The starting design is an 80-residue minibinder that lays its third strand alongside a strand of the target, pairing backbone to backbone. The target is the tRNA threonylcarbamoyladenosine biosynthesis protein TsaE from a Gammaproteobacteria bacterium. All structures and binding effects here are computed, and none has been tested by experiment.

Target: MPWQNKQKDQHIENCPGDGINGSFDISELAQLDALAKQLASTIQHPAWVYLVGDLGTGKTTFAQRFIYHKGYHDRVTSPTYAIMNDYLTDSGTVIHCDLYRLCDPEELYEIGAIELAQEQAAISLIEWPSKGQGVLPKPDYTLTFLFTKRQRQLTIHCS

Starting design: QDVWTLRIEPSRRARELIAAGLGESDDGPPLQYWVIIQRFDPRGRRLAQHVDAIDIPSLKALDDLRAIARRLLREYQAAQ

Predicted structure:
């Protein structure tokens, strides 16, 4: 779905308590980018971050902006076939997995995603995490991306 | 300056299919390969790694796979 360029009439809720929880409008790229910057400064190594949502809801864009704000500034042109990418950022290794095409969760061991995450104390951004059930660790953060009522929304749950 | 490497490996499942003689015909199950591209700085630190999953219809398509892998390498290099 294409991004919309709308005026600044948006509702943004900050999470109560000790973590970042809440729902945020990300219909404009600048809104998504600002939230990615905030989360990049908040989430510390190591962490498992689940990115949940249908195709075209902003998961991959969020991951790219998060990695950018961690200090990896080269462009990423990710072909359709990408399953795992990792990047050395200023804060350490960030792993970005898209498990949409994963047929067997054990493939995560085969491509080295689990070992790499442990050895590098990585922040791991996992799209389609249900495909890795049985192998993926429990998340520290679950980000849920929705497109509803012509808006893109990001809901953050900190475990 | 930066050093790039390209590696192409069958998945475990593809290895099993090939070992069972099921990789020779386009009518059999597809063979999944990993295309692994890594970027290192001049000091040898890995800056990035990309793992792409590509299915080919049979071992007859290995040259096509190599061409796809080289195109992917060029795309990743051009993004820098």
């Amino acid at each position: 779905m294409p991004w919309q360029n709308k005026q600044k009439d948006q509702h943004i809720e900050n999470c109560p308590g000790d973590g970042i929880n809440g729902s945020f409008d990300i219909s404009e790229l600048a809104q998504l980018d600002a939230l990615a910057k905030q989360l990049a400064s908040t989430i510390q190594h190591p962490a498992w971050v689940y990115l949940v949502g249908d195709l075209g809801t902003g998961k991959t864009t969020f991951a790219q902006r998060f990695i950018y704000h961690k200090g990896y500034h080269d462009r990423v042109t990710s072909p359709t076939y990408a399953i795992m990418n990792d990047y050395l950022t200023d804060s350490g290794t960030v792993i970005h997995c898209d498990l949409y095409r994963l047929c067997d969760p054990e493939e995560l061991y085969e491509i080295g995603a689990i070992e790499l995450a442990q050895e590098q104390a990585a922040i791991s951004l996992i799209e389609w995490p249900s495909k890795g059930q049985g192998v993926l660790p429990k998340p520290d953060y679950t980000l849920t991306f929705l497109f509803t009522k012509r808006q893109r929304q990001l809901t953050i749950h900190c475990s | 300056q930066d050093v790039w490497t390209l590696r192409i490996e069958p998945s475990r499942r593809a290895r099993e299919l090939i070992a069972a003689g099921l990789g020779e015909s386009d009518d059999g199950p597809p063979l999944q390969y990993w295309v692994i591209i890594q970027r290192f700085d001049p000091r040898g630190r890995r800056l990035a790694q990309h793992v792409d999953a590509i299915d080919i219809p049979s071992l007859k398509a290995l040259d096509d796979l190599r061409a796809i892998a080289r195109r992917l390498l060029r795309e990743y290099q051009a993004a820098q």

Binder residues L47 to I54 run along target residues L88 to Y81. Nearby, binder W34 rests against the target's helical E107, E110 and I111, while binder R39 and R46 form salt bridges with target D74 and D86. The binder's second helix reaches the target loop carrying R75 and P79. This is the initial working design, and each mutant is built on and compared with the working design of the moment.

R45G+H50Y is predicted to bind worse. Glycine removes the loop side chain that lies against target L88, and the tyrosine on strand 3 still touches target N85 and Y87 but lacks histidine's hydrogen bond to N85. Either loss could be responsible.

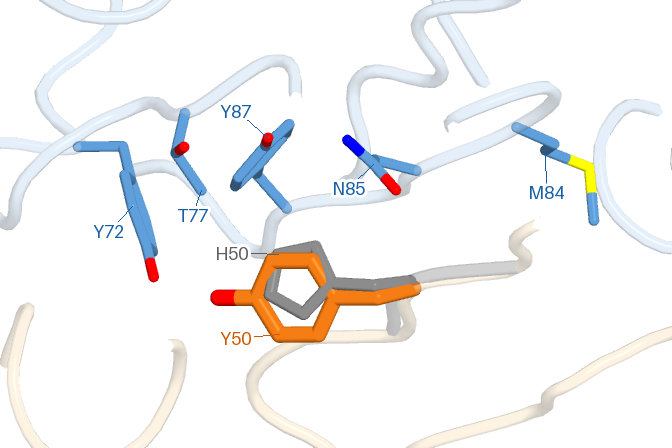
H50Y near target N85 and Y87, with the old side chain gray, the new one orange and target residues blue. Only one of the repeated predictions is pictured each time, with dashes for its possible hydrogen bonds; a bond that most other predictions lack is treated as absent in the text.

W34F+D52L is predicted to bind about as well as the working design and is not kept. Phenylalanine cannot donate tryptophan's hydrogen bond to target E110, though it gains contact with target I83, and leucine meets target Y81 and A82 as aspartate does. A new salt bridge from binder R15 to target E110 may offset the loss.

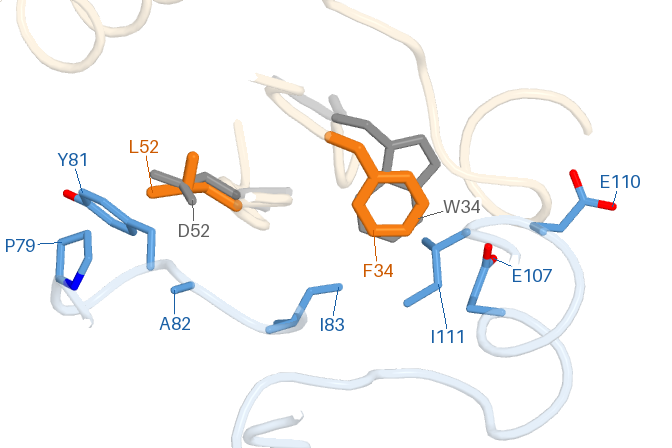
W34F+D52L with target Y81, A82, I83, E107, E110 and I111.

L72F leaves predicted binding essentially unchanged. The leucine on helix 2 only grazes target P79, and phenylalanine finds no lasting contact, so little seems to be at stake.

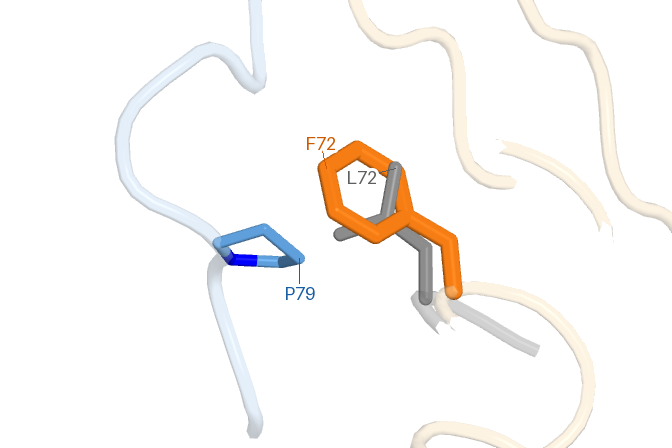
L72F beside target P79.

V51A+D52Y is predicted to bind far worse. Alanine preserves the backbone pairing in the middle of strand 3 but loses valine's packing against target M84, while tyrosine adds contact with target P79. The binder shifts, which could reflect the missing hydrophobic bulk, the large ring or both.

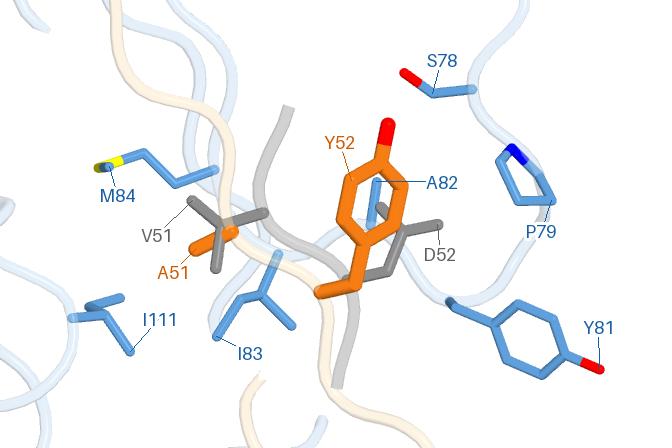
V51A+D52Y with target P79, Y81, A82, I83, M84 and I111.

With P10I, predicted binding stays about the same. The proline on strand 1 just brushes target E110, and isoleucine makes no stable contact. Binder R12 gains a salt bridge to that glutamate as binder W34 loses its hydrogen bond to it, possibly an even trade.

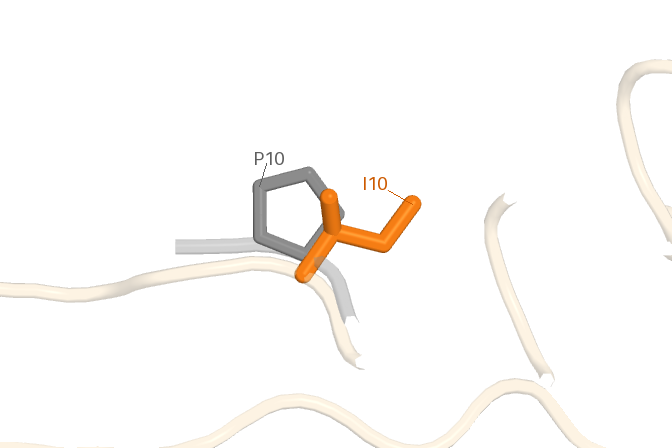
P10I, with no target residue close enough to be drawn.

H50L is predicted to bind far worse. Leucine touches target A82 and N85 but gives up the N85 hydrogen bond and the contact with target Y87. Farther along the strand, binder A53 unpairs from target Y81. The position appears to need both the flat ring and the polarity of histidine.

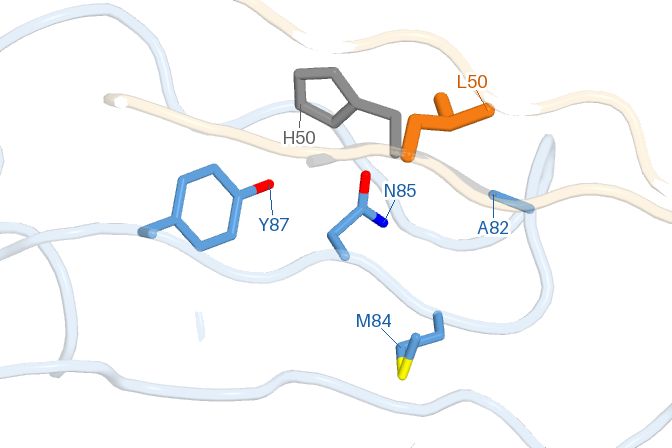
H50L among target A82, M84, N85 and Y87.

The mutant W34Y+A79Q is predicted to bind worse. Tyrosine hydrogen bonds to target E107 and the C103 backbone instead of E110, and glutamine on helix 2 only skims target R75, where alanine sits closely. The binder moves, and its R39 lets go of target Y72 and D74.

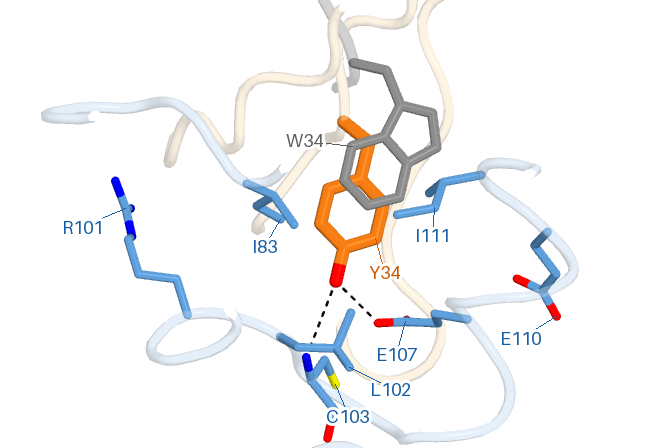
W34Y from the double mutant, with target I83, C103, E107, E110 and I111.

W34Y alone is predicted to bind far worse. The hydroxyl finds the same new partners, while binder L47 loses its backbone pairing with target L88. Since phenylalanine is tolerated alongside D52L, the hydroxyl is a likelier culprit than the smaller ring. The contacts do not explain why the loss is milder with A79Q.

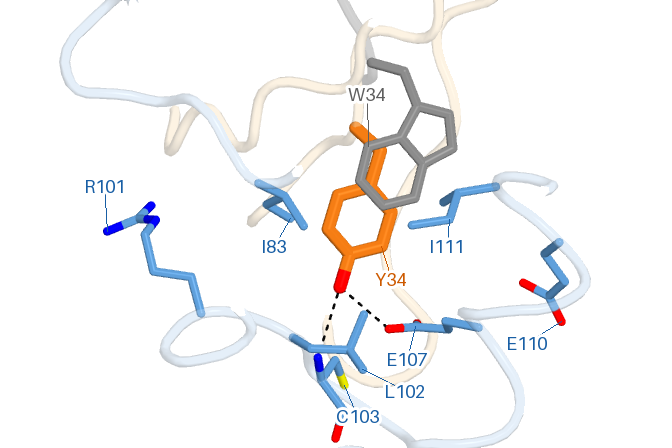
W34Y alone, with target I83, C103, E107, E110 and I111.

For S11I+A48R, predicted binding is far worse. Isoleucine loses the loop serine's faint contact with target E110, and arginine lies against target L88 instead of alanine's partner, Y87. Binder R39 also parts from target Y72 and D74, suggesting that this end of the interface is disturbed.

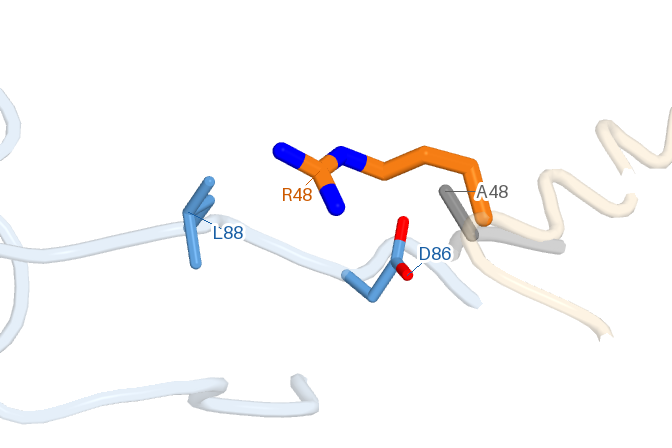
A48R near target D86 and L88, with the old binder laid onto the new pose.

A48Q+A79Y is predicted to bind worse. Glutamine keeps the contact with target Y87 and adds a hydrogen bond to target Y72, while tyrosine spans target R75 and T77. Binder H50, however, loses touch with target Y87, which may outweigh those gains.

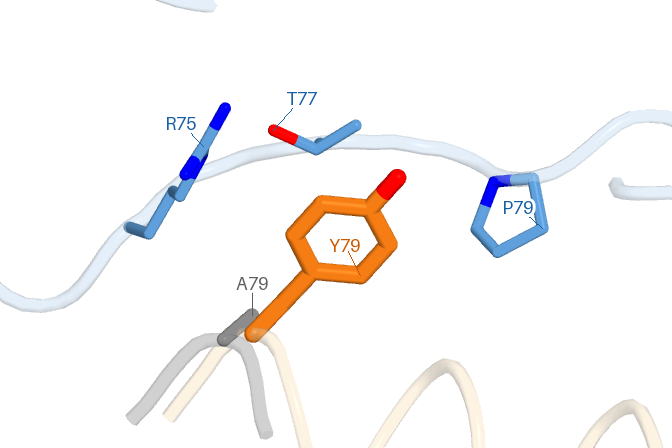
A79Y beside target R75, T77 and P79.

R12M+I54L makes no real difference to predicted binding. Position 12, on helix 1, bonds to target E110 through its backbone, which methionine does equally well. Leucine simply takes over isoleucine's hydrophobic contact with target Y81.

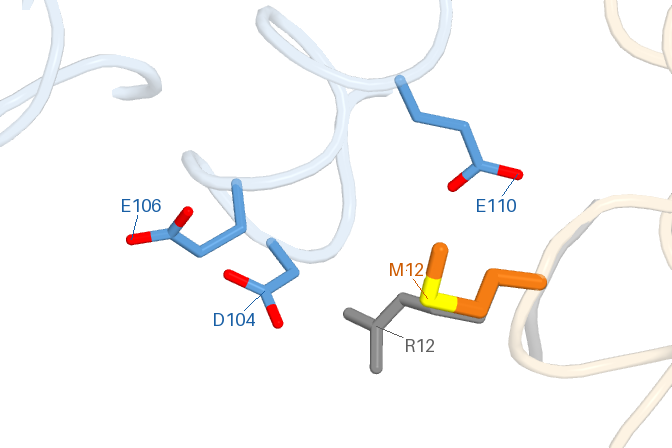
R12M near target D104, E106 and E110.

S11E is predicted to bind far worse. The complex cannot be modelled with confidence, so there are no new contacts to interpret. Serine sits close to target E110, making repulsion between like charges a plausible cause.

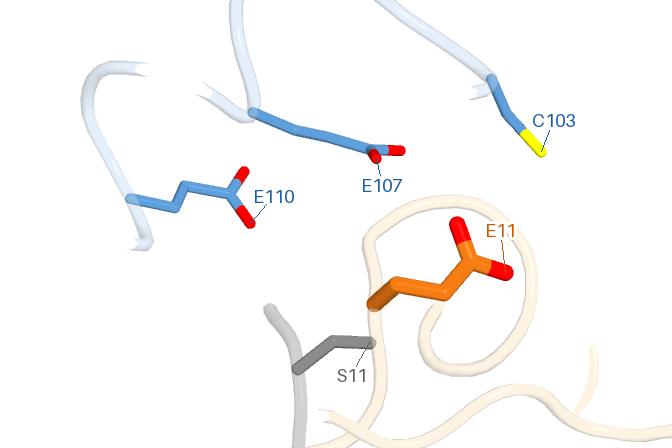
S11E with target C103, E107 and E110.

The mutation A48I is predicted to make binding far worse. Alanine fits against target Y87, whereas isoleucine makes only a glancing contact with target D86. The binder shifts and its R39 loses target Y72 and D74. Every larger residue tried here belongs to a poorer mutant, which suggests limited room.

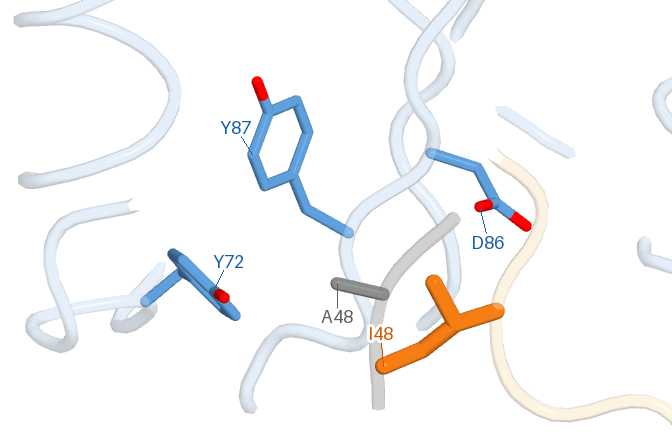
A48I among target Y72, D86 and Y87.

A53Y is predicted to bind better and becomes the working design. Alanine's backbone hydrogen bonds to target Y81 and R101 give way to a ring lying against target I83 and R101, and binder D52 gains a salt bridge to that arginine. The added packing and charge pairing may more than repay the lost bonds.

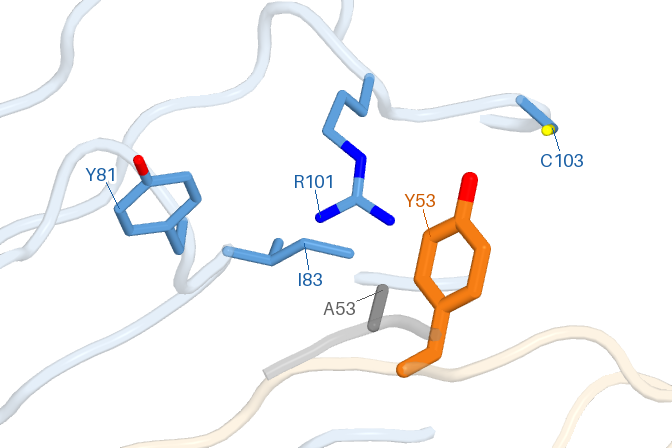
A53Y with target Y81, I83, R101 and C103.

R46K is predicted to bind much like the new working design and is not carried forward. Lysine keeps the loop's salt bridge to target D86, so either positive side chain seems to serve.

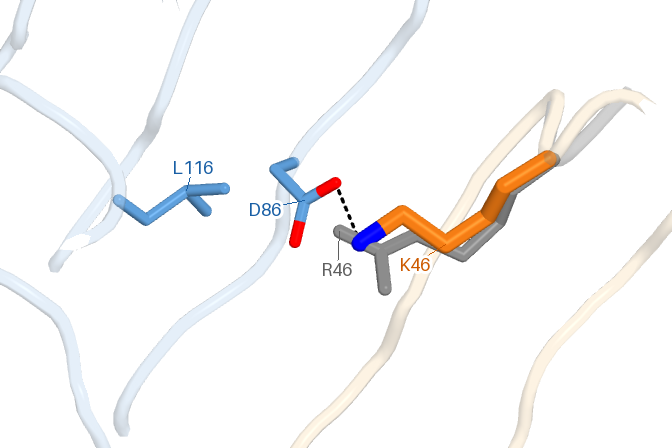
R46K near target D86 and L116.

Q49E+A79R is predicted to bind far worse, and no reliable binding arrangement emerges. Glutamine on strand 3 hydrogen bonds to target D86, and alanine lies near target R75. Each mutation would put like charges together, so either could be to blame.

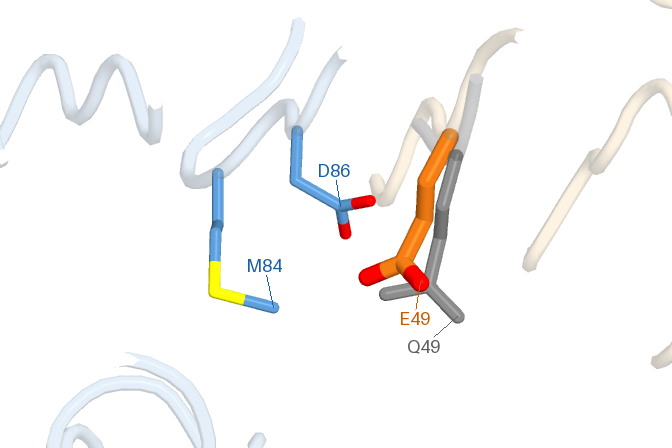
Q49E near target M84 and D86, with the mutant laid onto the earlier design's pose.

With S11N+A79Y, the binder is predicted to bind worse. Asparagine, like serine, hardly reaches target E110, while tyrosine makes fuller contact than alanine with the target loop at R75 and P79. The contacts offer no clear reason for the decline.

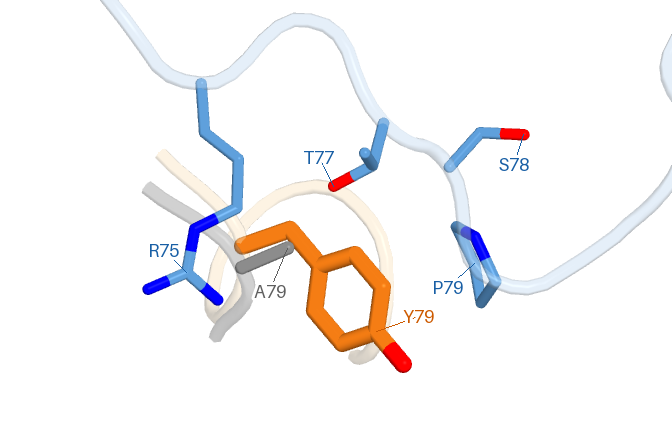
A79Y with target R75, T77, S78 and P79.

V51I+D52H is predicted to bind better, and both mutations join A53Y in the working design. Isoleucine, a strand-favoring branched residue like valine, retains the backbone pairing and nestles against target I83 and M84. Histidine trades the salt bridge to target R101 for a hydrogen bond and close contact with target T80. Either or both could supply the gain.

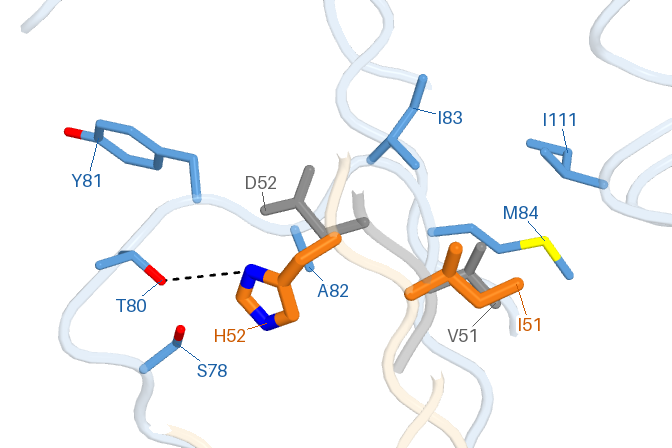
V51I+D52H with target T80, A82, I83, M84 and I111.

Y53A+D55L is predicted to bind better and is carried forward. Restoring alanine removes tyrosine's packing against target I83 and I111 and its hydrogen bond to target E107. Leucine drops aspartate's salt bridge to target R101 and finds no steady partner. Meanwhile, binder Q32 and W34 engage target E107, and the binder's R12 backbone bonds to target E110 again. Removing the ring may let these neighbors settle in, but the effect of D55L cannot be separated out.

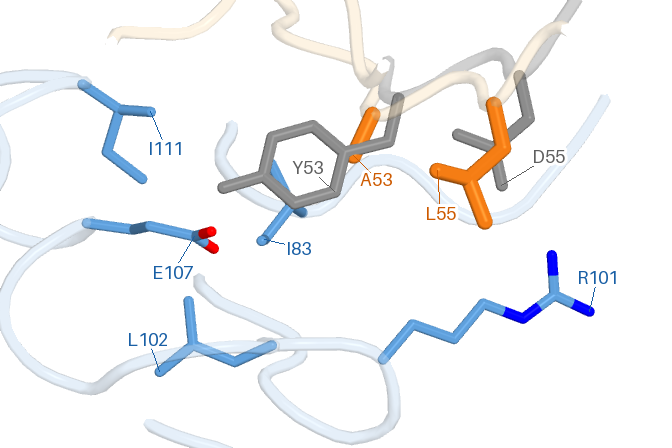
Y53A+D55L with target I83, R101, E107 and I111.

The best design overall is this last mutant, which differs from the start by V51I+D52H+D55L and is predicted to bind far better, with a confidently modelled interface.

Final design: QDVWTLRIEPSRRARELIAAGLGESDDGPPLQYWVIIQRFDPRGRRLAQHIHAILIPSLKALDDLRAIARRLLREYQAAQ

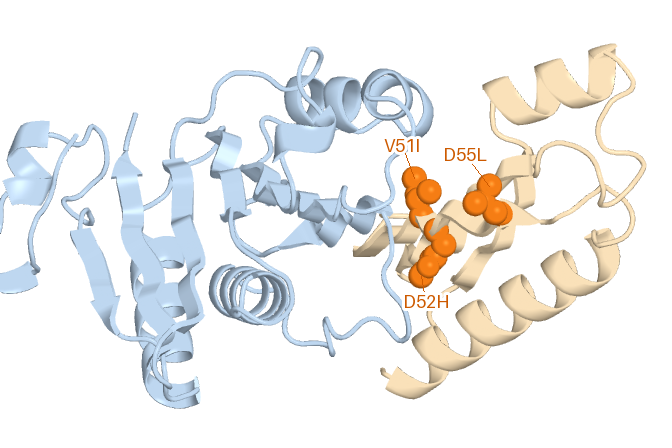
The final complex, with the target pale blue, the binder pale orange and side chains that differ from the start as orange spheres.

The predictions favor a binder strand paired with target I83 to L88. On that strand they favor a small alanine at 48, glutamine at 49 for target D86, histidine at 50 for target N85 and Y87, and a branched hydrophobic residue at 51, best as isoleucine together with a histidine at 52 that reaches target T80. Tyrosine at 53 helps in one setting, but once binder I51 and H52 are present, alanine combined with L55 does better. Around the strand, the favored binder keeps tryptophan, or perhaps phenylalanine, at 34 against the target helix, and positive side chains at 39 and 46 for target D74 and D86.

The predictions disfavor tyrosine at binder position 34, bulk at 48 and loss of the histidine at 50. Acidic residues at 11 or 49, facing the target's carboxylates, and larger residues at 79 also look best avoided, although the evidence for 49 and 79 comes only from double mutants.